# Mutating a minibinder against ribosome silencing factor

The target is ribosome silencing factor from Parolsenella.

Target sequence: MTQPMDVAREAALAADAKKATDIVALDVRGLSDVADAIVVCTAANSRLASSVVDEVEDRLRSRFGLSALSVTGENDGPWVLADFGDVLVHVFSPEGRDYYRIERLWGDAPAIDVAFED

Starting binder: MSNEEQIRKLREDAEAKEALRRYVEANIKRRRGELSKREYGRLWRELMEAFKKVFGGDPDTMYDFFSLVVFLERSGKLEELLEEVER

Modelled complex:
């Protein structure tokens, strides 16, 4: 049984493993009719952004049998969206994270507790 | 790309306008409890694919439109976008 909150936690852990920063997982149930959770993170450059997306895809496939339905914005952009259905994963450049302020769209969403590895 | 340019490109693409129309109609049904979350999500993904086709997958433009749709949806004003696109 796949729980969206567990998927979001795994995606956040995958991003952390690939050195993404400012990682936040948000519970958007009751706020979004599209997704149950979003994961937001920052990758210092496009190579790291690709590495983050690849690791998220690998772990979600391995643990939950989930593949991305689509990935938008790859190749040097300030924003990548990896869509896993109930969970959306956003990877920003540092400039994109500061400019777009994605938290303004979801500022009322509760954070999902993620046990990051020290 | 400005919102005006985004609207103009959508007006010029029949497939994208239809995807938006379907999504707006779905939003109305969803708020009335007449459409499942699963079907709503499918229509959202069709809309995102139509935007990607129109905007060439440009990340800045895709984010601008993604965020506009989320904002209008959450404020109950999504129908206004369709009106602008169909004008």
């Amino acid at each position: 049984m796949t729980q969206p909150m567990d998927v979001a936690r795994e995606a956040a852990l995958a991003a952390d493993a690939k050195k993404a920063t400012d990682i936040v997982a948000l519970d958007v149930r009751g706020l979004s009719d599209v997704a149950d959770a979003i994961v937001v993170c920052t990758a210092a450059n496009s190579r790291l952004a690709s590495s983050v997306v690849d690791e998220v895809e690998d772990r979600l496939r391995s643990r939950f049998g989930l593949s991305a339905l689509s990935v938008t914005g790859e190749n040097d952009g300030p924003w990548v969206l990896a869509d896993f259905g109930d969970v959306l994963v956003h990877v920003f450049s540092p400039e994109g994270r500061d400019y777009y302020r994605i938290e303004r769209l979801w500022g009322d969403a509760p954070a999902i507790d993620v046990a990051f590895e020290d | 790309m400005s919102n005006e340019e985004q609207i103009r490109k959508l007006r010029e693409d029949a497939e994208a306008k239809e995807a938006l129309r379907r999504y707006v109609e779905a939003n109305i049904k969803r708020r009335r409890g007449e459409l499942s979350k699963r079907e709503y999500g499918r229509l959202w993904r069709e809309l995102m694919e139509a935007f990607k086709k129109v905007f060439g997958g440009d990340p800045d433009t895709m984010y601008d439109f993604f965020s506009l749709v989320v904002f209008l949806e959450r404020s109950g004003k999504l129908e206004e976008l369709l009106e602008e696109v169909e004008r």

Every structure and binding effect described here comes from computation, not experiment.

## Step 1: p.Asn3Thr, p.Gly41Arg, p.Glu86Arg

What do two new arginines and a threonine do for the binder?

Result: Predicted affinity is much higher, and this becomes the working design. Gly41, in binder helix 3, had no lasting contact. Arg41 lies against the target's Val34 and Ala35, hydrogen-bonds to the backbone of Asp33 and Ala35, and forms salt bridges with Asp36 and Asp86. A long, positive side chain suits these acidic loops. Thr3 and Arg86 stay off the interface, so Arg41 is the likeliest contributor, though it is not tested alone.

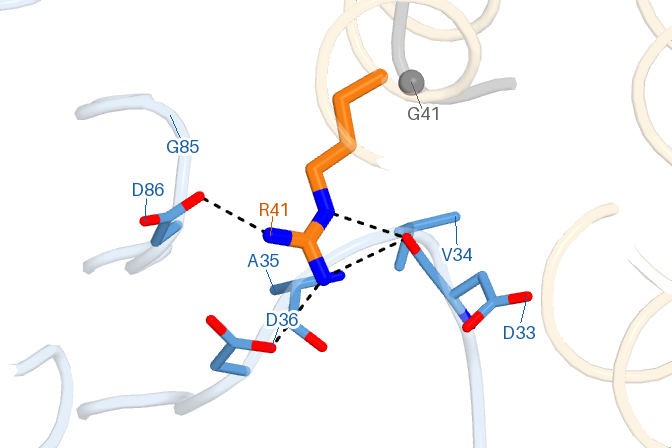
The p.Gly41Arg site, with the old residue gray, the new one orange and target residues, including Asp33, Asp36 and Asp86, blue. These views use one predicted model apiece and draw its polar contacts as dashes; only those that persist from model to model count as bonds in the text.

## Step 2: p.Tyr23Met, p.Arg41Thr, p.Pro59Trp

How does the binder fare when position 41 shrinks, 59 grows and 23 loses its ring?

Result: It underperforms badly in silico. Trp59, in helix 4, spreads over the target from Thr72 to Trp79, but Thr41 keeps only the contact with Val34, and Met23 loses tyrosine's faint touch on that residue. The added surface apparently cannot replace arginine's polar bonds.

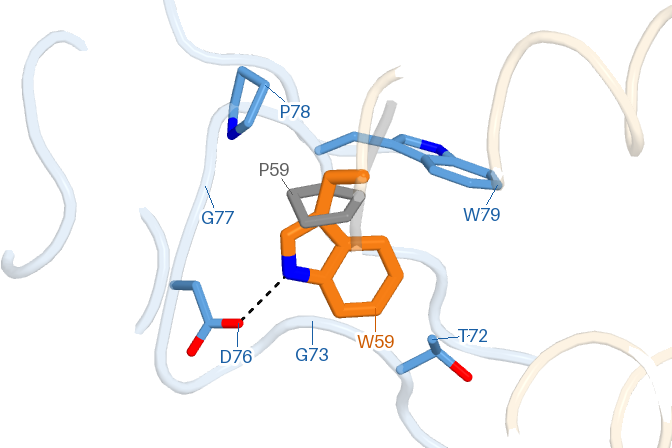
The p.Pro59Trp site, with target Thr72, Pro78 and Trp79.

## Step 3: p.Ser67Val, p.Gly76Asp, p.Val85Leu

What follows from changing helix 4, the next loop and helix 5 together?

Result: The variant outperforms the working design in silico and replaces it. Val67 only grazes target Leu105, as serine did, and the binder's Asp76 and Leu85 make no lasting contact. Elsewhere, binder Pro59 and Asp60 gain contacts with target Tyr100, and Lys52 hydrogen-bonds to target Thr72. The benefit may be indirect, since the mutated residues' own contacts do not explain it.

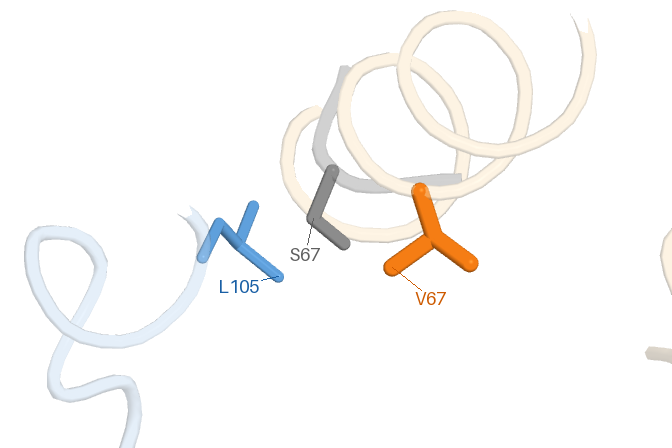
The p.Ser67Val site, with target Leu105.

## Step 4: p.Arg30Ile, p.Arg41His, p.Pro59Trp

What if two arginines are exchanged and tryptophan takes position 59?

Result: Predicted affinity is far lower. The complex cannot be modelled reliably, so the new contacts are unknown. Arg30, in helix 2, had paired with target Asp33, and Arg41 with Asp36 and Asp86. Isoleucine and a mostly neutral histidine probably serve this acidic patch poorly.

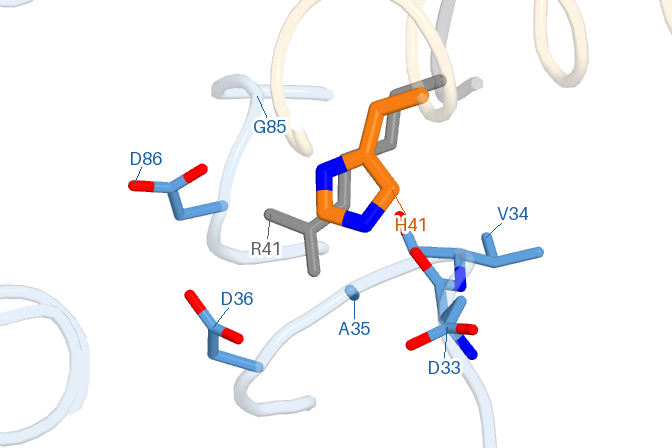
The p.Arg41His variant laid onto the earlier pose, with target Asp33, Asp36 and Asp86.

## Step 5: p.Arg41Lys, p.Tyr63Asp, p.Arg74Gln

How does lysine at 41 do alongside two mutations in helix 4?

Result: The design underperforms by a wide margin in silico, and its placement on the target is uncertain. Lysine keeps the charge but lacks arginine's branched hydrogen-bonding head. Asp63 puts a charge where a ring lay against target Trp79, Tyr100 and Ile102, and Gln74 replaces a residue bonded to the target's Leu105 backbone. Any of these could be responsible.

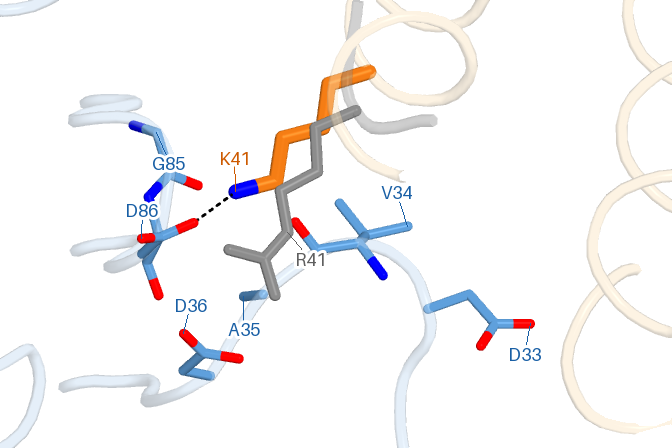
The p.Arg41Lys site, with target Asp33, Asp36 and Asp86.

## Step 6: p.Lys52Ile, p.Pro59Ile, p.Val70Tyr

What comes of two isoleucines and a tyrosine in helices 3 and 4?

Result: Predicted affinity is much lower. Val70 only brushed the target, whereas Tyr70 meets Ile102, Leu105 and Trp106 and hydrogen-bonds to His90. However, Ile52 cannot hydrogen-bond to target Thr72, and Ile59 keeps Pro78 but loses Trp79 and Tyr100. Binder Asp60 also loses a bond to Tyr100, suggesting a poorer fit at this end of helix 4.

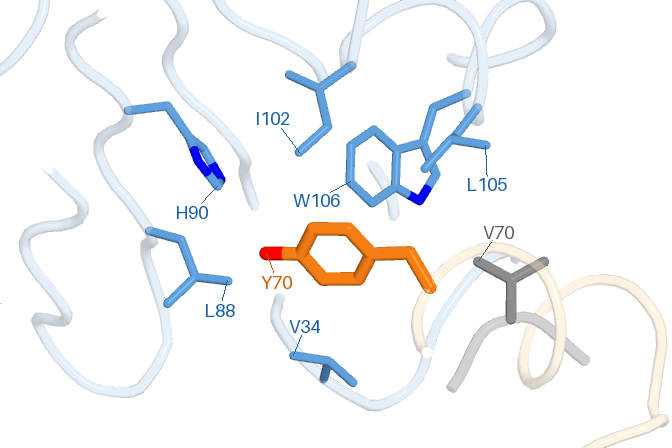
The p.Val70Tyr site, with target His90, Ile102, Leu105 and Trp106.

## Step 7: p.Pro59Phe, p.Phe66Arg, p.Glu73Asp

How does helix 4 respond to three mutations along its length?

Result: The variant falls far behind in silico. Phe66 had nestled among target Trp79, Leu81, Leu88, His90, Ile102 and Trp106. Arg66 retains only Trp79, plausibly because a charge is ill suited to that largely hydrophobic pocket. The shorter Asp73 loses glutamate's bonds to target Ser32 and Asp33, Phe59 makes only glancing contact, and the binder shifts position.

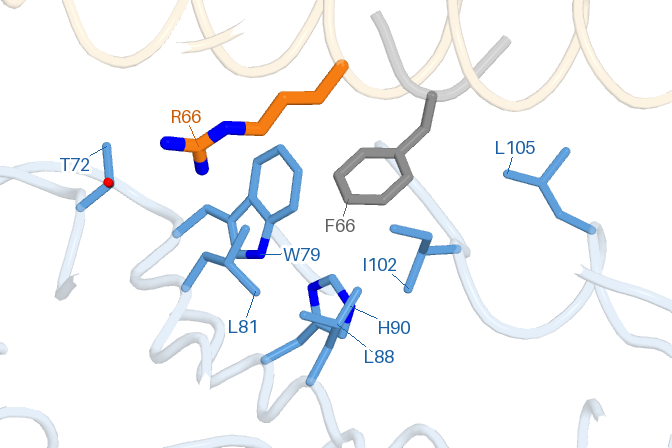
The p.Phe66Arg site, with target Trp79, Leu81, Leu88 and His90.

## Step 8: p.Lys52Glu

What does a single charge reversal in helix 3 do?

Result: Predicted affinity is lower. Lys52 rested against target Thr72 and hydrogen-bonded to it, while Glu52 hardly reaches it. Binder Met62 also loses target Trp79, and Pro59 loses Tyr100. The lost bond, or added negative charge near an acidic target, may explain the cost.

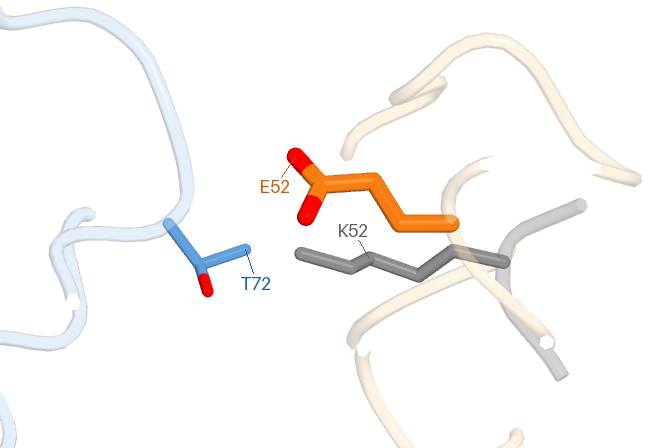
The p.Lys52Glu site, with target Thr72.

## Step 9: p.Lys37Ile, p.Tyr40Phe, p.Glu73Leu

What happens when three side chains become more hydrophobic?

Result: In silico, the design underperforms heavily. Phe40 preserves tyrosine's contacts with target Asp33 and Val34. Ile37 now touches Asp33 but gives up lysine's salt bridge to Asp36, and Leu73 loses the hydrogen bonds to Ser32 and the Asp33 backbone. This target loop seems to need polar partners.

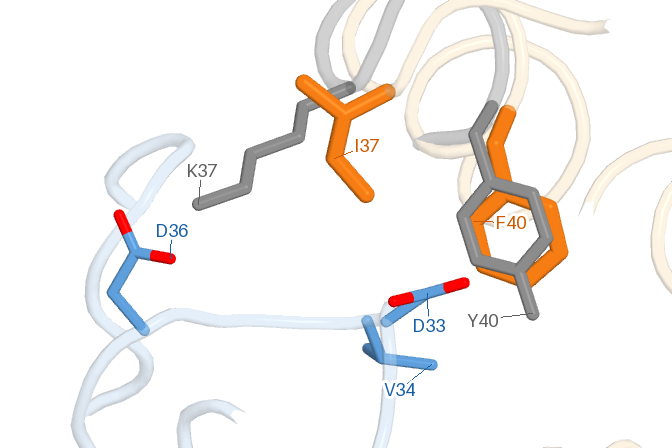
The p.Tyr40Phe and p.Lys37Ile sites, with target Asp33, Val34 and Asp36.

## Step 10: p.Arg30Met, p.Tyr40Arg, p.Arg45Tyr

What if arginine and tyrosine trade places in helix 3 while position 30 becomes methionine?

Result: Predicted affinity is far lower. Met30 loses the salt bridge to target Asp33. Arg40 bonds to that residue's backbone but leaves Val34, and Tyr45 holds target Asp83 by a hydrogen bond instead of a salt bridge. The unchanged Arg41 turns from Asp36 toward Asp83. Where each positive charge sits appears to matter.

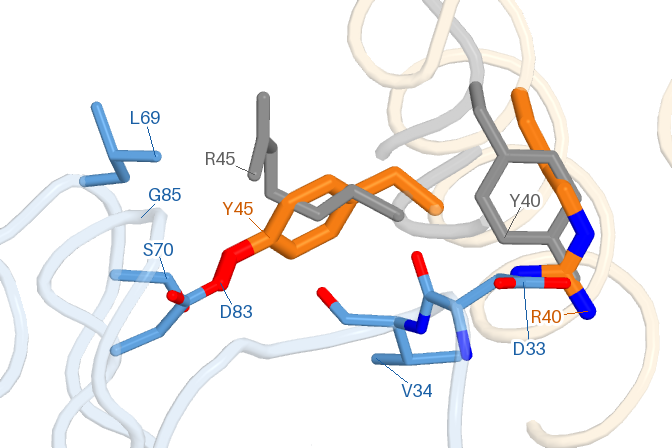
The p.Arg45Tyr and p.Tyr40Arg sites, with target Asp33, Val34 and Asp83.

## Step 11: p.Tyr40Trp, p.Arg45Met, p.Met62Ile

How does the binder do with tryptophan, methionine and isoleucine at these positions?

Result: It underperforms severely in silico, with no dependable model of the complex. Met45 cannot reproduce arginine's salt bridge to target Asp83. Trp40 adds bulk where tyrosine met Asp33 and Val34, and Ile62 adds branching where methionine met Thr72 and Trp79. Their separate effects are unknown.

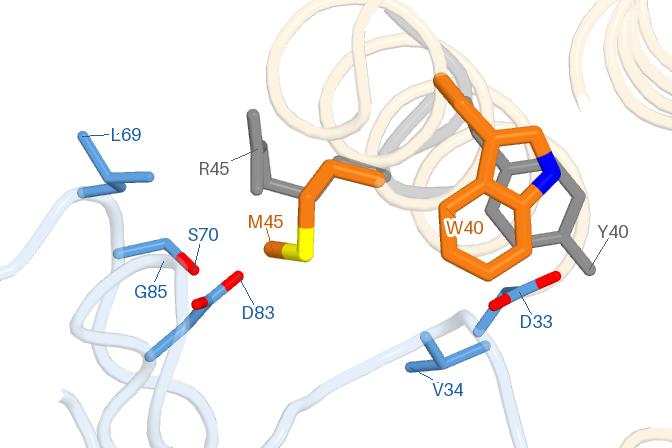
The p.Tyr40Trp and p.Arg45Met variant laid onto the earlier pose, with target Asp33, Val34 and Asp83.

## Step 12: p.Gln6Leu, p.Asp76Gly, p.Glu79Asp

What do mutations in helices 1 and 5 do when position 76 reverts to glycine?

Result: Predicted affinity is lower. None of these binder positions has lasting target contact before or after. Elsewhere, Arg41 loses its bond to the target's Val34 backbone, and Trp44 loses target Leu88. A subtle change in the binder's shape is possible, but the contacts give no direct explanation.

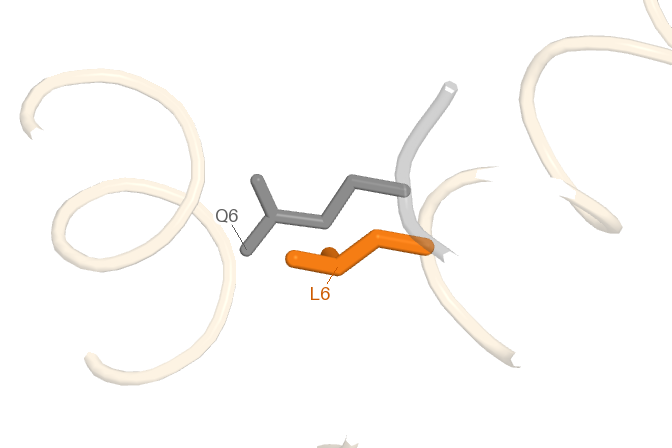
The p.Gln6Leu site, with the old binder laid onto the new pose and no target residue close enough to draw.

## Step 13: p.Arg41Tyr, p.Met48Thr, p.Glu73Met

What follows when tyrosine and threonine enter helix 3 and methionine enters helix 4?

Result: The variant greatly underperforms in silico, and it docks differently. Tyr41 lands by target Gly73 and Asn75, Met73 moves to Ser70, and Thr48 loses methionine's light contact with Leu81. Arg41 and Glu73 both bonded to the target loop around Asp33, so together they may have fixed the binder's orientation.

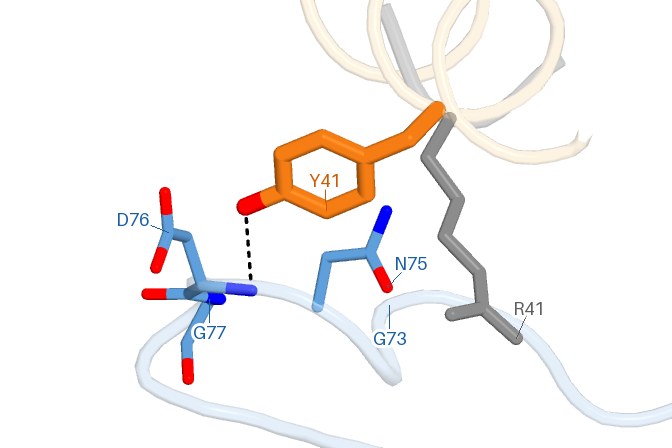
The p.Arg41Tyr site, with the old binder laid onto the new pose and target Gly73 and Asn75 drawn.

## Step 14: p.Arg41His, p.Met62Leu, p.Val70Tyr

How do histidine at 41 and tyrosine at 70 fare together with leucine at 62?

Result: Predicted affinity is much lower. His41 hydrogen-bonds to target Asp83 and the Val34 backbone, but the salt bridges to Asp36 and Asp86 are gone. Leu62 keeps target Trp79 and loses Thr72, while Tyr70 gains a hydrogen bond to Trp106. Neutral bonds seem a poor exchange for arginine's charged ones, although the other mutations may share the cost.

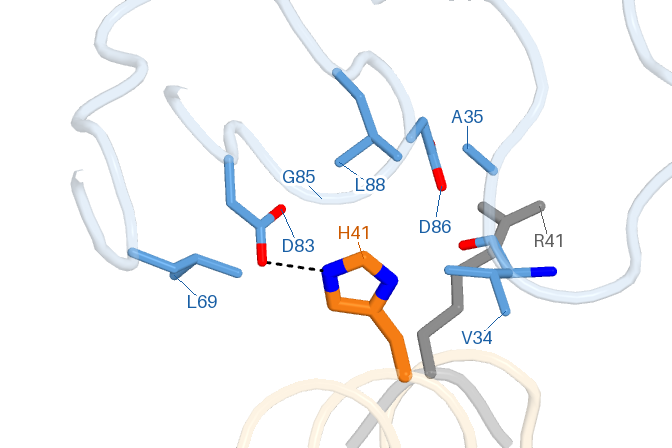
The p.Arg41His site, with target Val34, Asp83 and Asp86.

## Step 15: p.Val67Pro

What does proline do at this position in helix 4?

Result: The working design outperforms this variant in silico. Pro67 skims target Leu105 just as valine did, but binder Pro59 and Asp60 lose contacts with target Tyr100, and Tyr63 leaves Ile102 for Pro78 and Phe92. Proline lacks the backbone hydrogen a helix relies on, so it probably distorts this one.

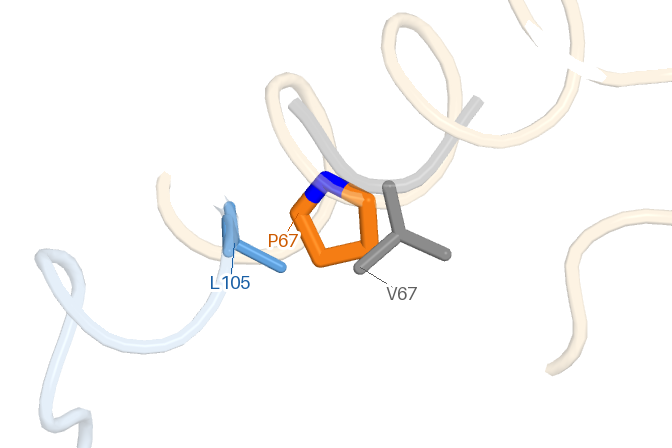
The p.Val67Pro site, with target Leu105.

## Step 16: p.Tyr23Phe, p.Tyr40Asp, p.Asp60Glu

What happens when two tyrosines are replaced and an acidic side chain is lengthened?

Result: Predicted affinity is far lower. Asp40 loses target Val34 and brings a negative charge close to Asp33, where repulsion is likely. Glu60 keeps the backbone bond to target Tyr100 but not aspartate's side-chain bond, and Phe23 loses a marginal contact with Val34.

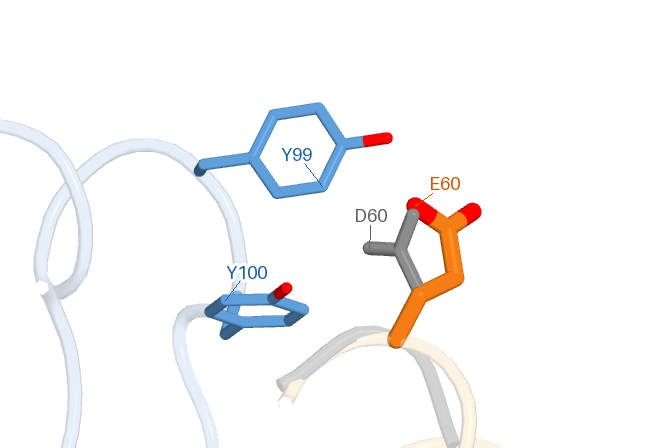
The p.Asp60Glu site, with target Tyr99 and Tyr100.

## Step 17: p.Met62Gln

What if a methionine in helix 4 becomes a polar residue of similar length?

Result: Predicted affinity is higher, and this becomes the working design. Met62 simply lay against target Thr72 and Trp79. Gln62 keeps Trp79, adds Leu81 and hydrogen-bonds to Thr72, while binder Lys52 gives up its own bond to that threonine. Glutamine seems to suit this mixed surface by offering both a carbon stem and a polar tip, which the isoleucine and leucine tried here cannot.

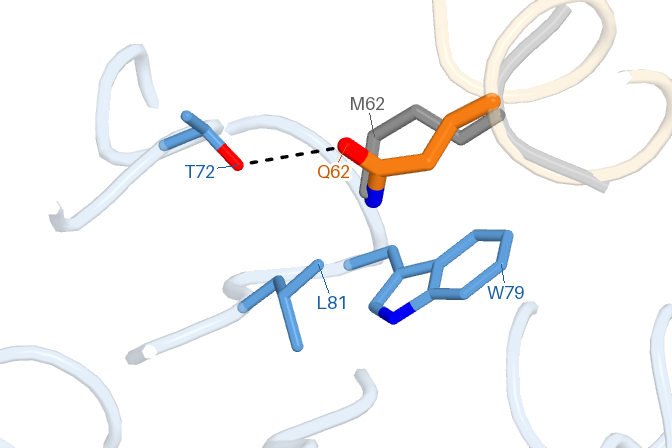
The p.Met62Gln site, with target Thr72, Trp79 and Leu81.

## The resulting design

The best design carries p.Asn3Thr, p.Gly41Arg, p.Met62Gln, p.Ser67Val, p.Gly76Asp, p.Val85Leu and p.Glu86Arg. It far outperforms the starting binder in silico, and its interface is modelled with confidence.

Final binder: MSTEEQIRKLREDAEAKEALRRYVEANIKRRRGELSKREYRRLWRELMEAFKKVFGGDPDTQYDFFVLVVFLERSDKLEELLEELRR

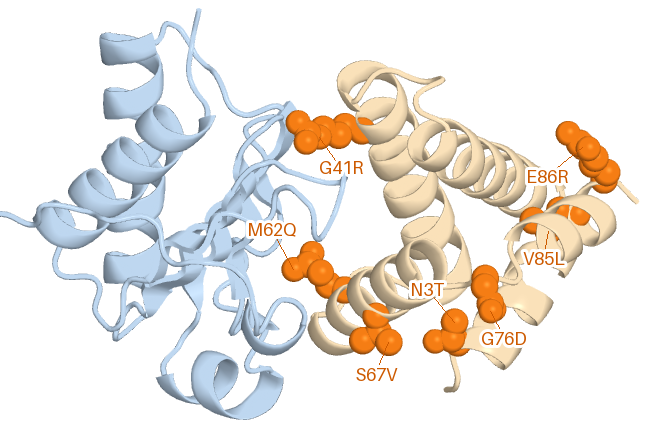
The whole final complex, with the target pale blue, the binder pale orange and side chains that differ from the start as orange spheres.

## What this target wants from a binder

The predictions favor positive side chains facing the target's aspartates: binder Arg30 for Asp33, Lys37 for Asp36, Arg45 for Asp83, and especially Arg41, which reaches Asp36, Asp86 and the loop backbone. Every variant replacing Arg41 does far worse, though each carries other mutations. Nearby, aromatic Tyr40 and Trp44 cover target Val34, while Glu73 has the reach to hydrogen-bond to target Ser32.

Along binder helix 4, the predictions favor aromatic Tyr63 and Phe66 against the hydrophobic surface around target Trp79 and Ile102, with Pro59 and Asp60 meeting target Tyr100. Position 62 does best with glutamine, whose polar tip reaches target Thr72.

They argue against negative charge at binder positions 40 and 52, charge at 63 or 66, proline at 67, and trading salt bridges for bulk. Larger residues at 59 and 70 can add contacts, yet no variant carrying one improves predicted affinity. Because most mutations come in groups, the firmest single-position evidence concerns 52, 62 and 67.